# Substitutions in a minibinder against a Paenibacillus spore coat protein

The target was a spore coat protein from Paenibacillus. Its modelled binding site spanned strands, loops and helices, with hydrophobic patches bordered by lysine, arginine and histidine.

Target sequence: MSICHLSGLVGKLVRVNRGGPESSEGLVLVAKGDYIVVYVKHEGVVYYNLEHIKSITLLKKPFKHLNKHGHHREILWKHNKPHSFLEALRSKKNRLIKINRGGPDSITGVLTSVHRDHIKLIDKEEPVIIFTHHIKSFTPSLRLVNQLRTVQKAEKNDKK

Starting 64-residue minibinder: NLEERLKKVEKLEKYLIEKLKEKAGKFSPKQVKVVEGTIKEIIENLYFKVLFEEEEEEEKKEKQ

Backbone model:
């Protein structure tokens, strides 16, 4: 399985898969040996397991701003991302993540452990075991910032 | 303009990190690390959201 030519996708707008809930469009931020990272509008940064990608379509529309204004951030993302999908999951230990985007096998929970053949999540105090060969993608959750903003608003109102 | 919007994202990152430091005594070191990492991911997402919005705004001007 050679994926050295996929590094040429970095900075390009692509469609991942085709049709239905598995399809997405976005900007490729990182391409590594067994995964890519794509910014998907309205979903955020999605880590895709290449083993489960059925197709990648290069969209004709260029993304102009990355070359001009995003270079420093792009370089940091490239160099700071793990070399494998499993290590990318390990880097999110103890965080709230969403597995498999939207659809019937999507799960959101706090990642407690990562092993070669399975991971463990806590979803509403229930432990969940997910076998790694069934993981298509994951997305770190952004909910903590909304909680911080709510706490700030509560603090502001208390002083009145 | 895009540069001003990106500077605001950078100011938000600094603000959130400062707020975390002010409240760090109320959290375990593990919780602080998780929140700090989540802030970094939020800033990453916001940075690219701003870039996409500017790209879309430029496309609208080109169609007019």
């Amino acid at each position: 399985m050679s994926i050295c030519h996929l590094s040429g996708l970095v900075g390009k707008l692509v469609r991942v898969n085709r049709g239905g809930p598995e399809s997405s469009e976005g900007l490729v931020l990182v391409a590594k040996g067994d995964y890519i990272v794509v910014y998907v509008k309205h979903e955020g940064v999605v880590y895709y397991n290449l083993e489960h990608i059925k197709s990648i379509t290069l969209l004709k529309k260029p993304f102009k701003h990355l070359n001009k204004h995003g270079h420093h951030r792009e370089i940091l993302w490239k160099h700071n991302k793990p070399h494998s999908f499993l290590e990318a999951l390990r880097s999110k230990k103890n965080r709230l993540i969403k597995i498999n985007r939207g659809g019937p096998d999507s799960i959101t929970g706090v990642l407690t452990s990562v092993h070669r053949d399975h991971i463990k999540l806590i979803d509403k105090e229930e432990p969940v075991i997910i076998f790694t060969h069934h993981i298509k993608s994951f997305t770190p959750s952004l909910r903590l910032v909304n909680q911080l903003r709510t706490v700030q608003k509560a603090e502001k109102n208390d002083k009145k | 303009n895009l540069e001003e919007r990106l500077k605001k994202v950078e100011k938000l990152e600094k603000y959130l990190i400062e707020k975390l430091k002010e409240k760090a005594g109320k959290f375990s070191p593990k919780q602080v690390k998780v929140v700090e990492g989540t802030i970094k991911e939020i800033i990453e997402n916001l940075y690219f959201k701003v870039l996409f919005e500017e790209e879309e705004e430029e496309e609208k001007k080109e169609k007019q």

All structures and effects on binding described here were computed rather than measured.

The starting design, which served as the first lead, met the target mainly through its second helix. Binder F48 and F52 lay against target L27 and Y39, binder E41 paired with target K92 and R95, and glutamates near the binder's C terminus reached target K41, K61 and K64.

## L2S and K49G

The mutant carrying L2S and K49G ranked lower than the starting design. In the binder's first helix, L2 had rested against target H65 and H69, whereas serine only grazed H69. Binder position 49 hardly met target Y39 either way, but glycine may have destabilized the second helix.

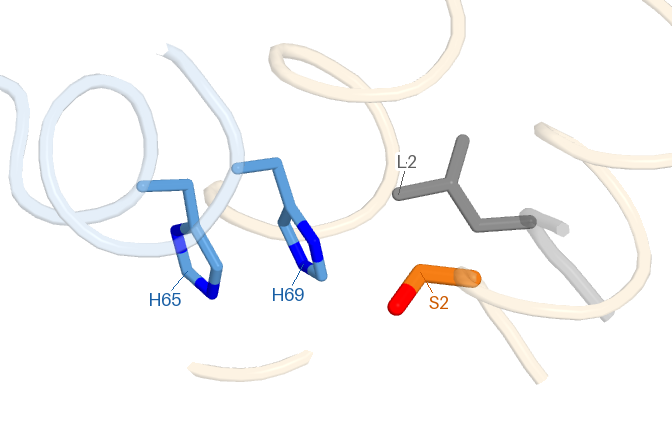
L2S beside target H65 and H69, with the old side chain gray, the new one orange and target residues blue. Throughout, dashed lines are the polar contacts of just the one model drawn; the discussion ignores those that don't recur across predictions.

## E56Q and E59D

Predicted affinity fell with E56Q and E59D. Near the end of the binder's second helix, Q56 replaced a salt bridge to target K41 with a hydrogen bond. The shorter D59 kept its salt bridge to target K61 but lost the accompanying packing. Either change could have been costly.

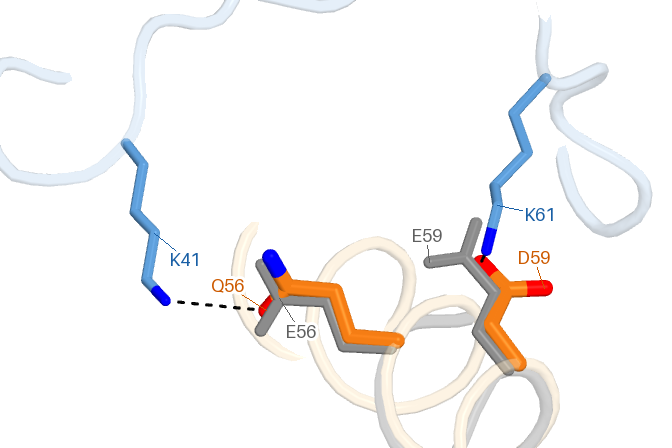
E56Q and E59D with target K41 and K61, the old binder superimposed on the new pose.

## V34Y, G37D, E44W and E58T

Together, V34Y, G37D, E44W and E58T ranked far lower. Binder Y34 gained hydrogen bonds to target Q147 and L148, while D37 only brushed target R95. However, W44 gave up a salt bridge to target K81, and T58 lost a hydrogen bond to target H65. New contacts in one place did not ensure a better interface overall.

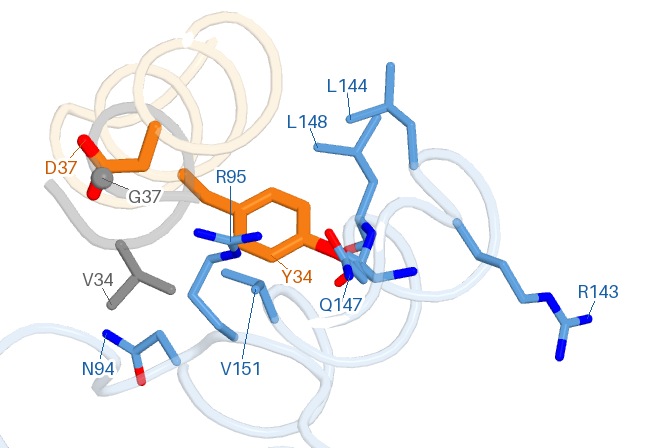
V34Y and G37D near target N94, R95, Q147, L148 and V151.

## E18Q, F48Y, F52M and E55M

The combination of E18Q, F48Y, F52M and E55M was predicted to diminish binding. Binder position 18 lay off the interface. In the second helix, Y48 lost target L27 and W77 while gaining L76, M52 lost target L13 and F63, and M55 gave up hydrogen bonds to the target backbone. A poorer fit on the hydrophobic patch was one plausible cause.

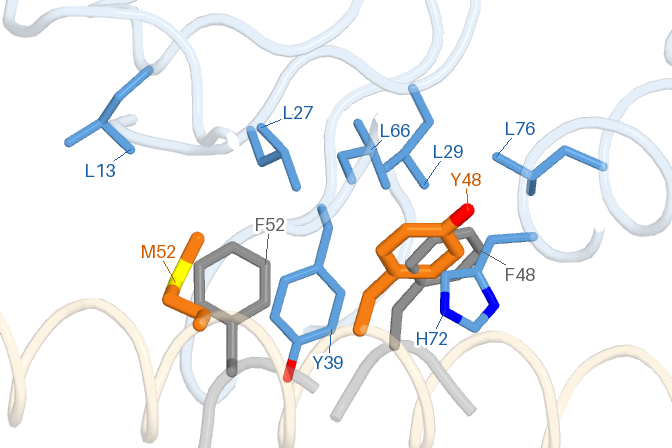
F48Y and F52M among target L13, L27, L29, Y39 and L76.

## Y15D, K30H, G37Y and E55I

Predicted affinity dropped sharply with Y15D, K30H, G37Y and E55I. Binder H30 traded target N94 for V151, Y37 leaned on target R95, and I55 lost hydrogen bonds to the backbone of target K64 and H65. Position 15 made no lasting target contact, although aspartate there could have weakened the binder's first helix.

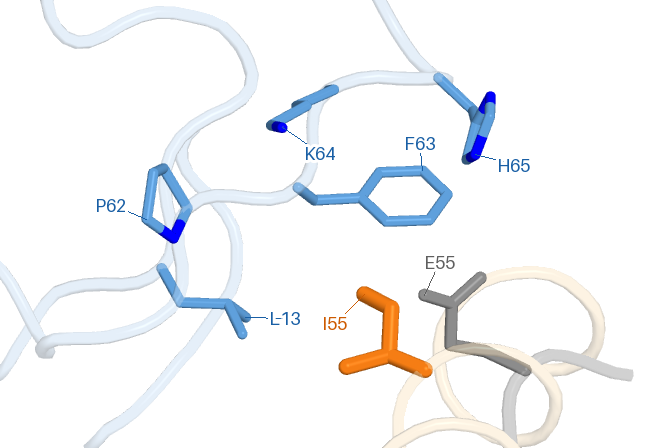
E55I beside target L13 and the loop from P62 to H65.

## V34T, E41R, F52Y and E59D

The mutant with V34T, E41R, F52Y and E59D ranked far lower. It could not be placed reliably on the target, so its contacts were unknown. Binder E41 had paired with target K92 and R95, making repulsion of the new arginine a reasonable but unproven explanation.

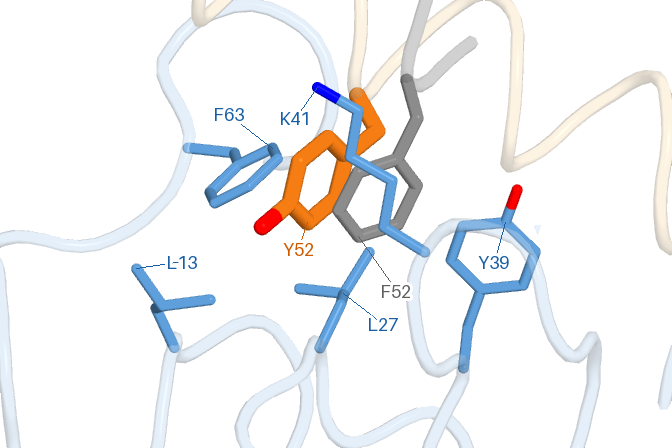
F52Y with target L13, L27, Y39, K41 and F63.

## E41D and F48W

Predicted affinity rose with E41D and F48W, and this mutant became the current lead. Binder W48 kept target L27, L29 and Y39 and, while losing W77, reached L66, I75 and L76. The larger indole ring probably covered this hydrophobic surface more fully. Binder D41 retained the negative charge, forming salt bridges with target K78 and R95, so both substitutions may have contributed.

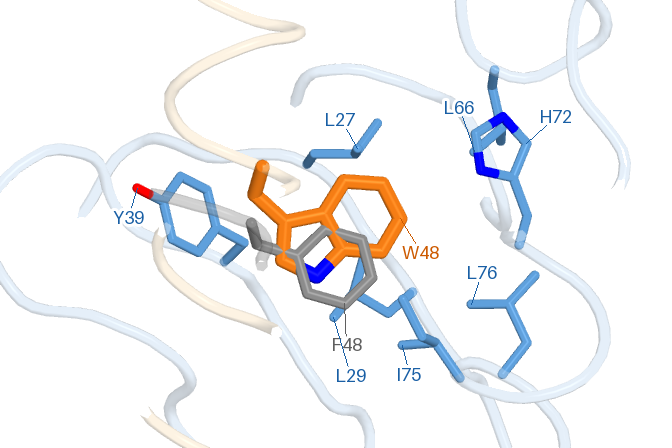
F48W among target L27, L29, Y39, L66, I75 and L76.

## D41G and E55D

Adding D41G and E55D to the current lead was predicted to be very harmful. Glycine removed the binder's salt bridges to target K78 and R95 and may also have loosened the helix. Binder D55 changed less, staying against target F63 and H65 but losing the hydrogen bond to the H65 backbone.

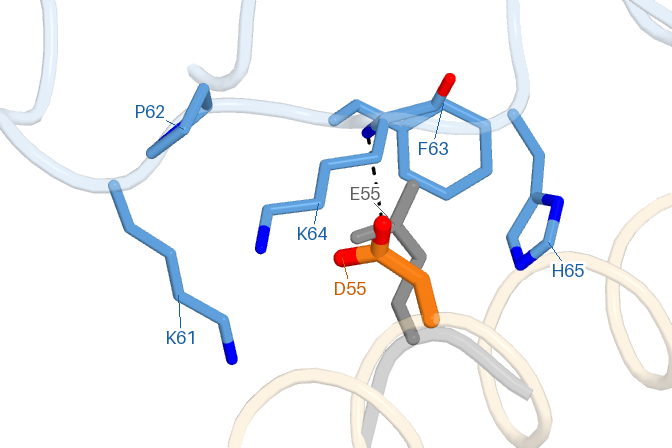
E55D along the target loop from K61 to H65.

## K30Y, I42L, L51I and F52L

With K30Y, I42L, L51I and F52L, the design ranked lower. Binder Y30 shifted to target E155, and L42 still met target L142. The branched I51 lost target F63 and H72, while L52 kept only target Y39 from the patch that phenylalanine had covered. Remaining hydrophobic was apparently not enough without a matching shape.

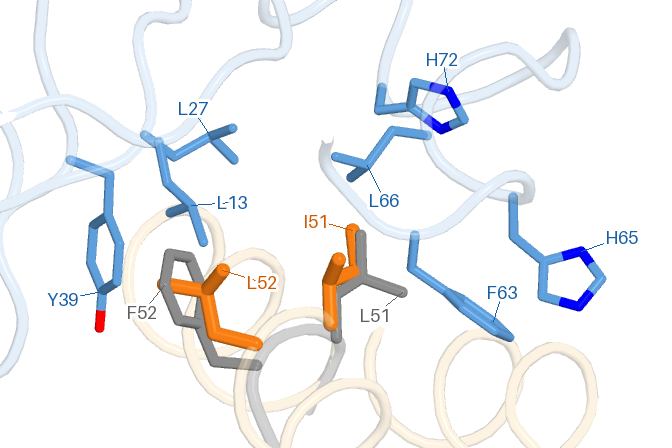
F52L and L51I near target L13, L27, Y39, F63 and H72.

## K40W and W48F

K40W and W48F lowered predicted affinity. Returning binder position 48 to phenylalanine removed its contacts with target L66, I75 and L76, and the new contact between binder W40 and target H79 did not compensate. This supported a role for W48, although the reversion was not tested alone.

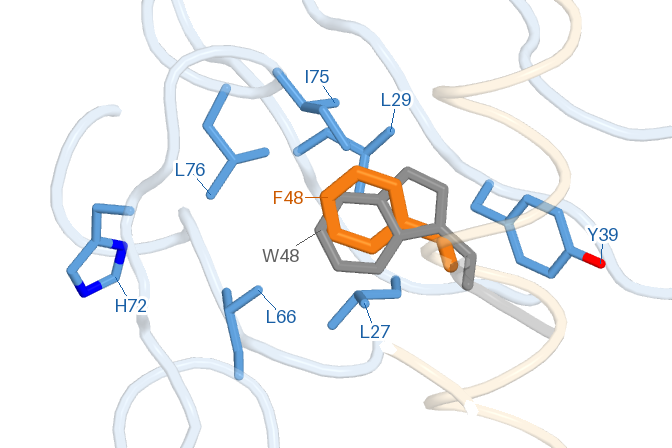
W48F with target L27, L29, Y39, L66, I75 and L76.

## S28N and E54S

The pair S28N and E54S was predicted to be harmless, ranking about level with the current lead, and was not carried forward. In the binder's loop, N28 preserved a hydrogen bond to target E155. In its second helix, S54 exchanged packing against target H65 for a hydrogen bond. Both positions seemed to tolerate another polar side chain.

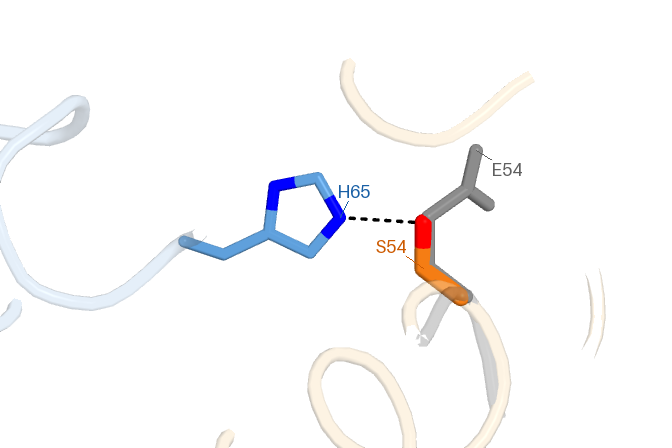
E54S next to target H65.

## I42N and L51D

A large fall in predicted affinity followed I42N and L51D, and the binder shifted on the target. Binder N42 hydrogen-bonded to the backbone of target S141, and D51 formed a salt bridge with target R73. Both replaced hydrophobic side chains, and the new bonds probably failed to repay the cost of stripping water from polar groups near target L142 and F63.

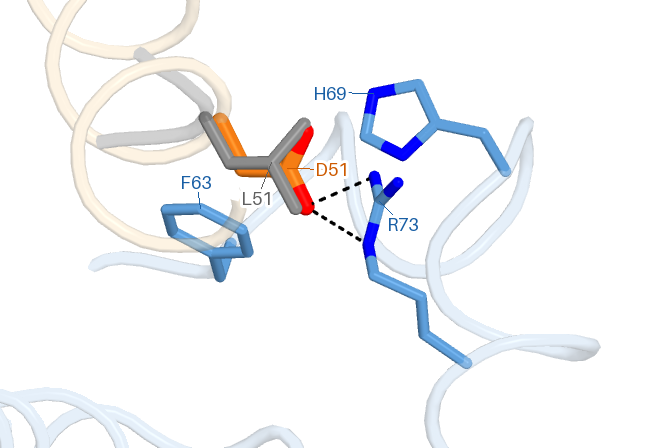
L51D with target F63, H69 and R73, the old binder superimposed on the new pose.

## E44L and E59Q

The E44L and E59Q mutant ranked lower. Binder L44 touched target V45 and H79 but could not reproduce glutamate's salt bridge to K78 or hydrogen bond to H79. Binder Q59 likewise lost the salt bridge to target K61. Removing negative charge appeared to suit this basic surface poorly.

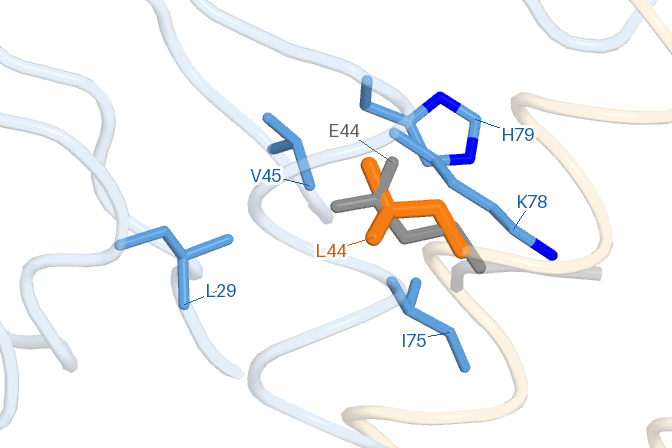
E44L among target L29, V45, I75, K78 and H79.

## V34S, Y47Q, F52Y and E55M

The combination of V34S, Y47Q, F52Y and E55M was predicted to boost binding and became the current lead, retaining D41 and W48. Where valine had only made packing contacts, binder S34 hydrogen-bonded to target Q147 and the N94 backbone. Binder Q47 moved its hydrogen bond from target H72 to H79, and Y52 kept target L27 and Y39 while trading L13 and F63 for K41.

Binder M55 lost the hydrogen bonds to the target backbone, showing that they were dispensable here, and the first helix gained contacts with target H71. No single substitution could take the credit, and both F52Y and E55M had appeared in lower-ranking mutants.

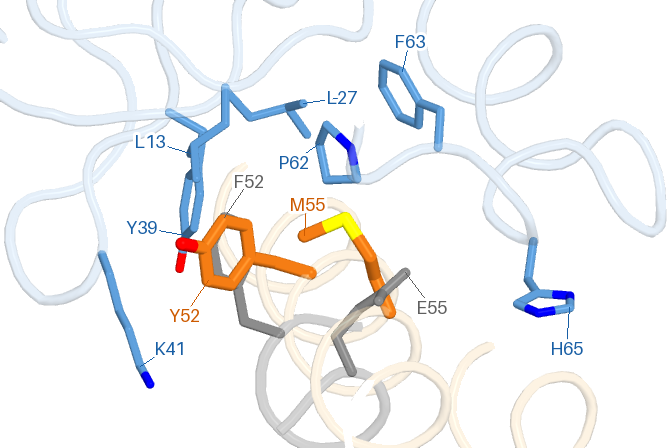
F52Y and E55M near target L27, Y39, K41, P62 and F63.

## K30H and D41F

Against the new lead, K30H with D41F ranked far lower. Binder H30 only skimmed target N94, V151 and E155, where lysine had made firm contact. Binder F41 lay against target V45, R95, P140 and L142 but forfeited salt bridges to K92 and R95, again suggesting that this position needed an acid.

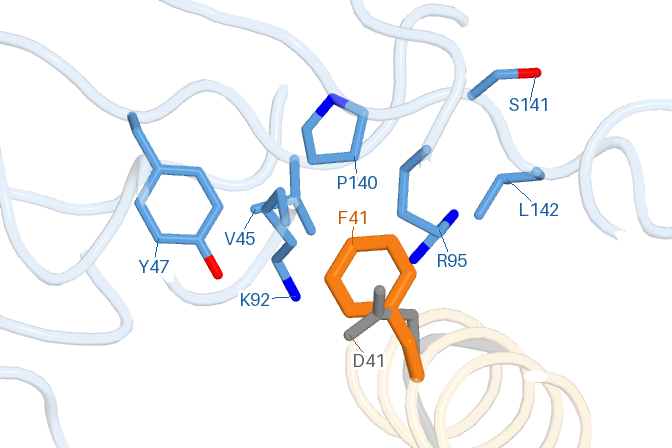
D41F among target V45, K92, R95, P140 and L142.

## L2I and L51F

Predicted affinity was essentially unchanged by L2I and L51F, so the current lead stayed. Binder I2 still met target H71, while F51 kept target L66, H71 and H72 and exchanged I75 for L27. Similar hydrophobic coverage plausibly explained the similar rank.

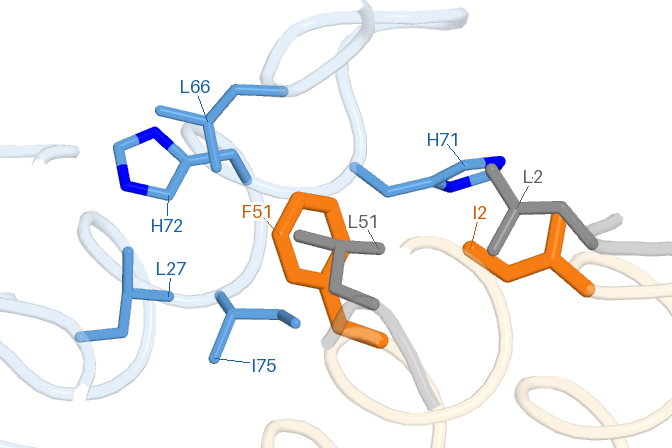
L51F and L2I with target L27, L66, H71, H72 and I75.

## S28R, S34Y, I42Y and W48Y

Introducing S28R, S34Y, I42Y and W48Y was predicted to diminish binding greatly. Binder R28 lost the hydrogen bond to target E155, and Y34 lost those to target Q147. Binder Y42 moved from target L142 to L144, while Y48 gave up target H72 and L76 and gained V45. The damage may have been spread over several sites.

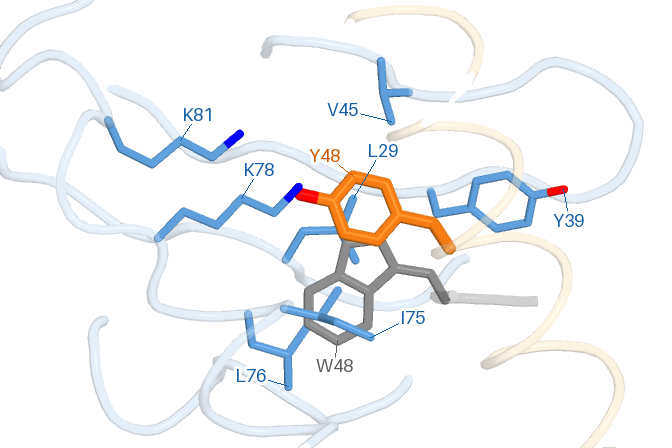
W48Y near target L29, Y39, V45, I75 and L76.

## E3S, K40I, Y52R and E62Q

The mutant bearing E3S, K40I, Y52R and E62Q ranked far lower. Binder R52 brought a positive charge onto the hydrophobic patch and close to target K60, probably an unfavorable placement. Binder S3 lost the hydrogen bond to target H71, and Q62 lost its links to target K64 and H65, although I40 gained contact with target H79.

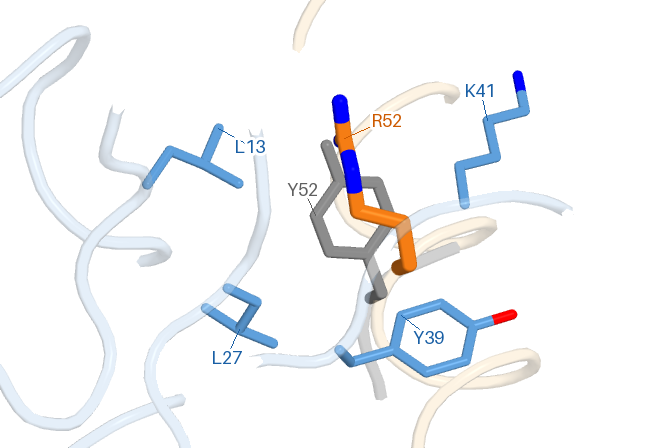
Y52R beside target L13, L27, Y39 and K41.

## E3P and E13R

E3P and E13R, both in the binder's first helix, were predicted to be harmful. Proline removed the hydrogen bond to target H71, and arginine reversed the charge that had paired with target K78. Neither new residue held a stable contact, suggesting that this helix also contributed to the interface.

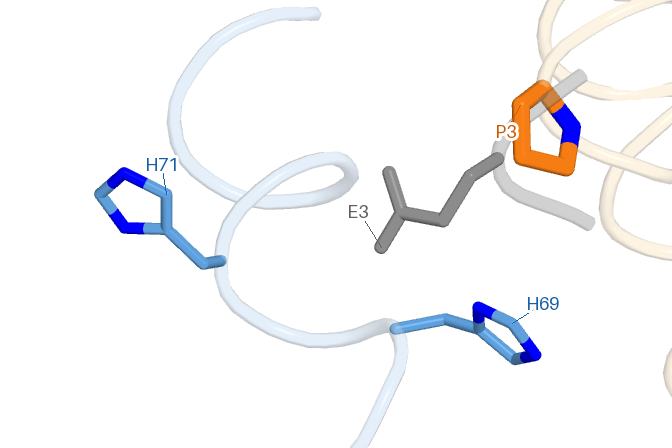
E3P near target H69 and H71.

## The resulting design

The best design carried V34S, E41D, Y47Q, F48W, F52Y and E55M. It ranked far higher than the start, and its interface was predicted with confidence.

Final sequence: NLEERLKKVEKLEKYLIEKLKEKAGKFSPKQVKSVEGTIKDIIENLQWKVLYEEMEEEEKKEKQ

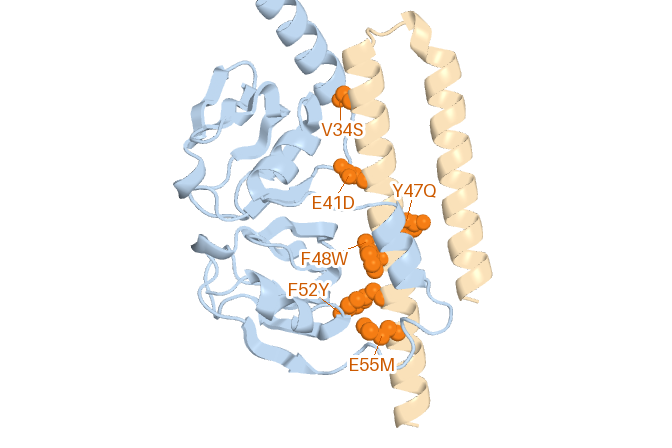
The final complex, with the target pale blue, the binder pale orange and side chains that differ from the start as orange spheres.

## What this target wants from a binder

The predictions favored a helix with a hydrophobic center flanked by acids, though every preference was inferred from combined substitutions. At the center, they favored tryptophan at binder position 48, against target L29, Y39, I75 and L76. It was supported by leucine or phenylalanine at binder position 51, phenylalanine or tyrosine at 52, and isoleucine at 42 against target L142.

Around that center, they favored an acid at binder position 41, facing target K92 and R95, and glutamates at 13, 44, 56 and 62, facing target lysines. Polar binder residues completed the best interface, with S28, S34 and Q47 hydrogen-bonding to target E155, Q147 and H79, respectively.

The predictions argued against removing or reversing those negative charges, shrinking binder W48, placing a charge at 51 or 52, or putting tyrosine at 34. Extra contacts generally failed to make up for lost salt bridges or a poorer hydrophobic fit.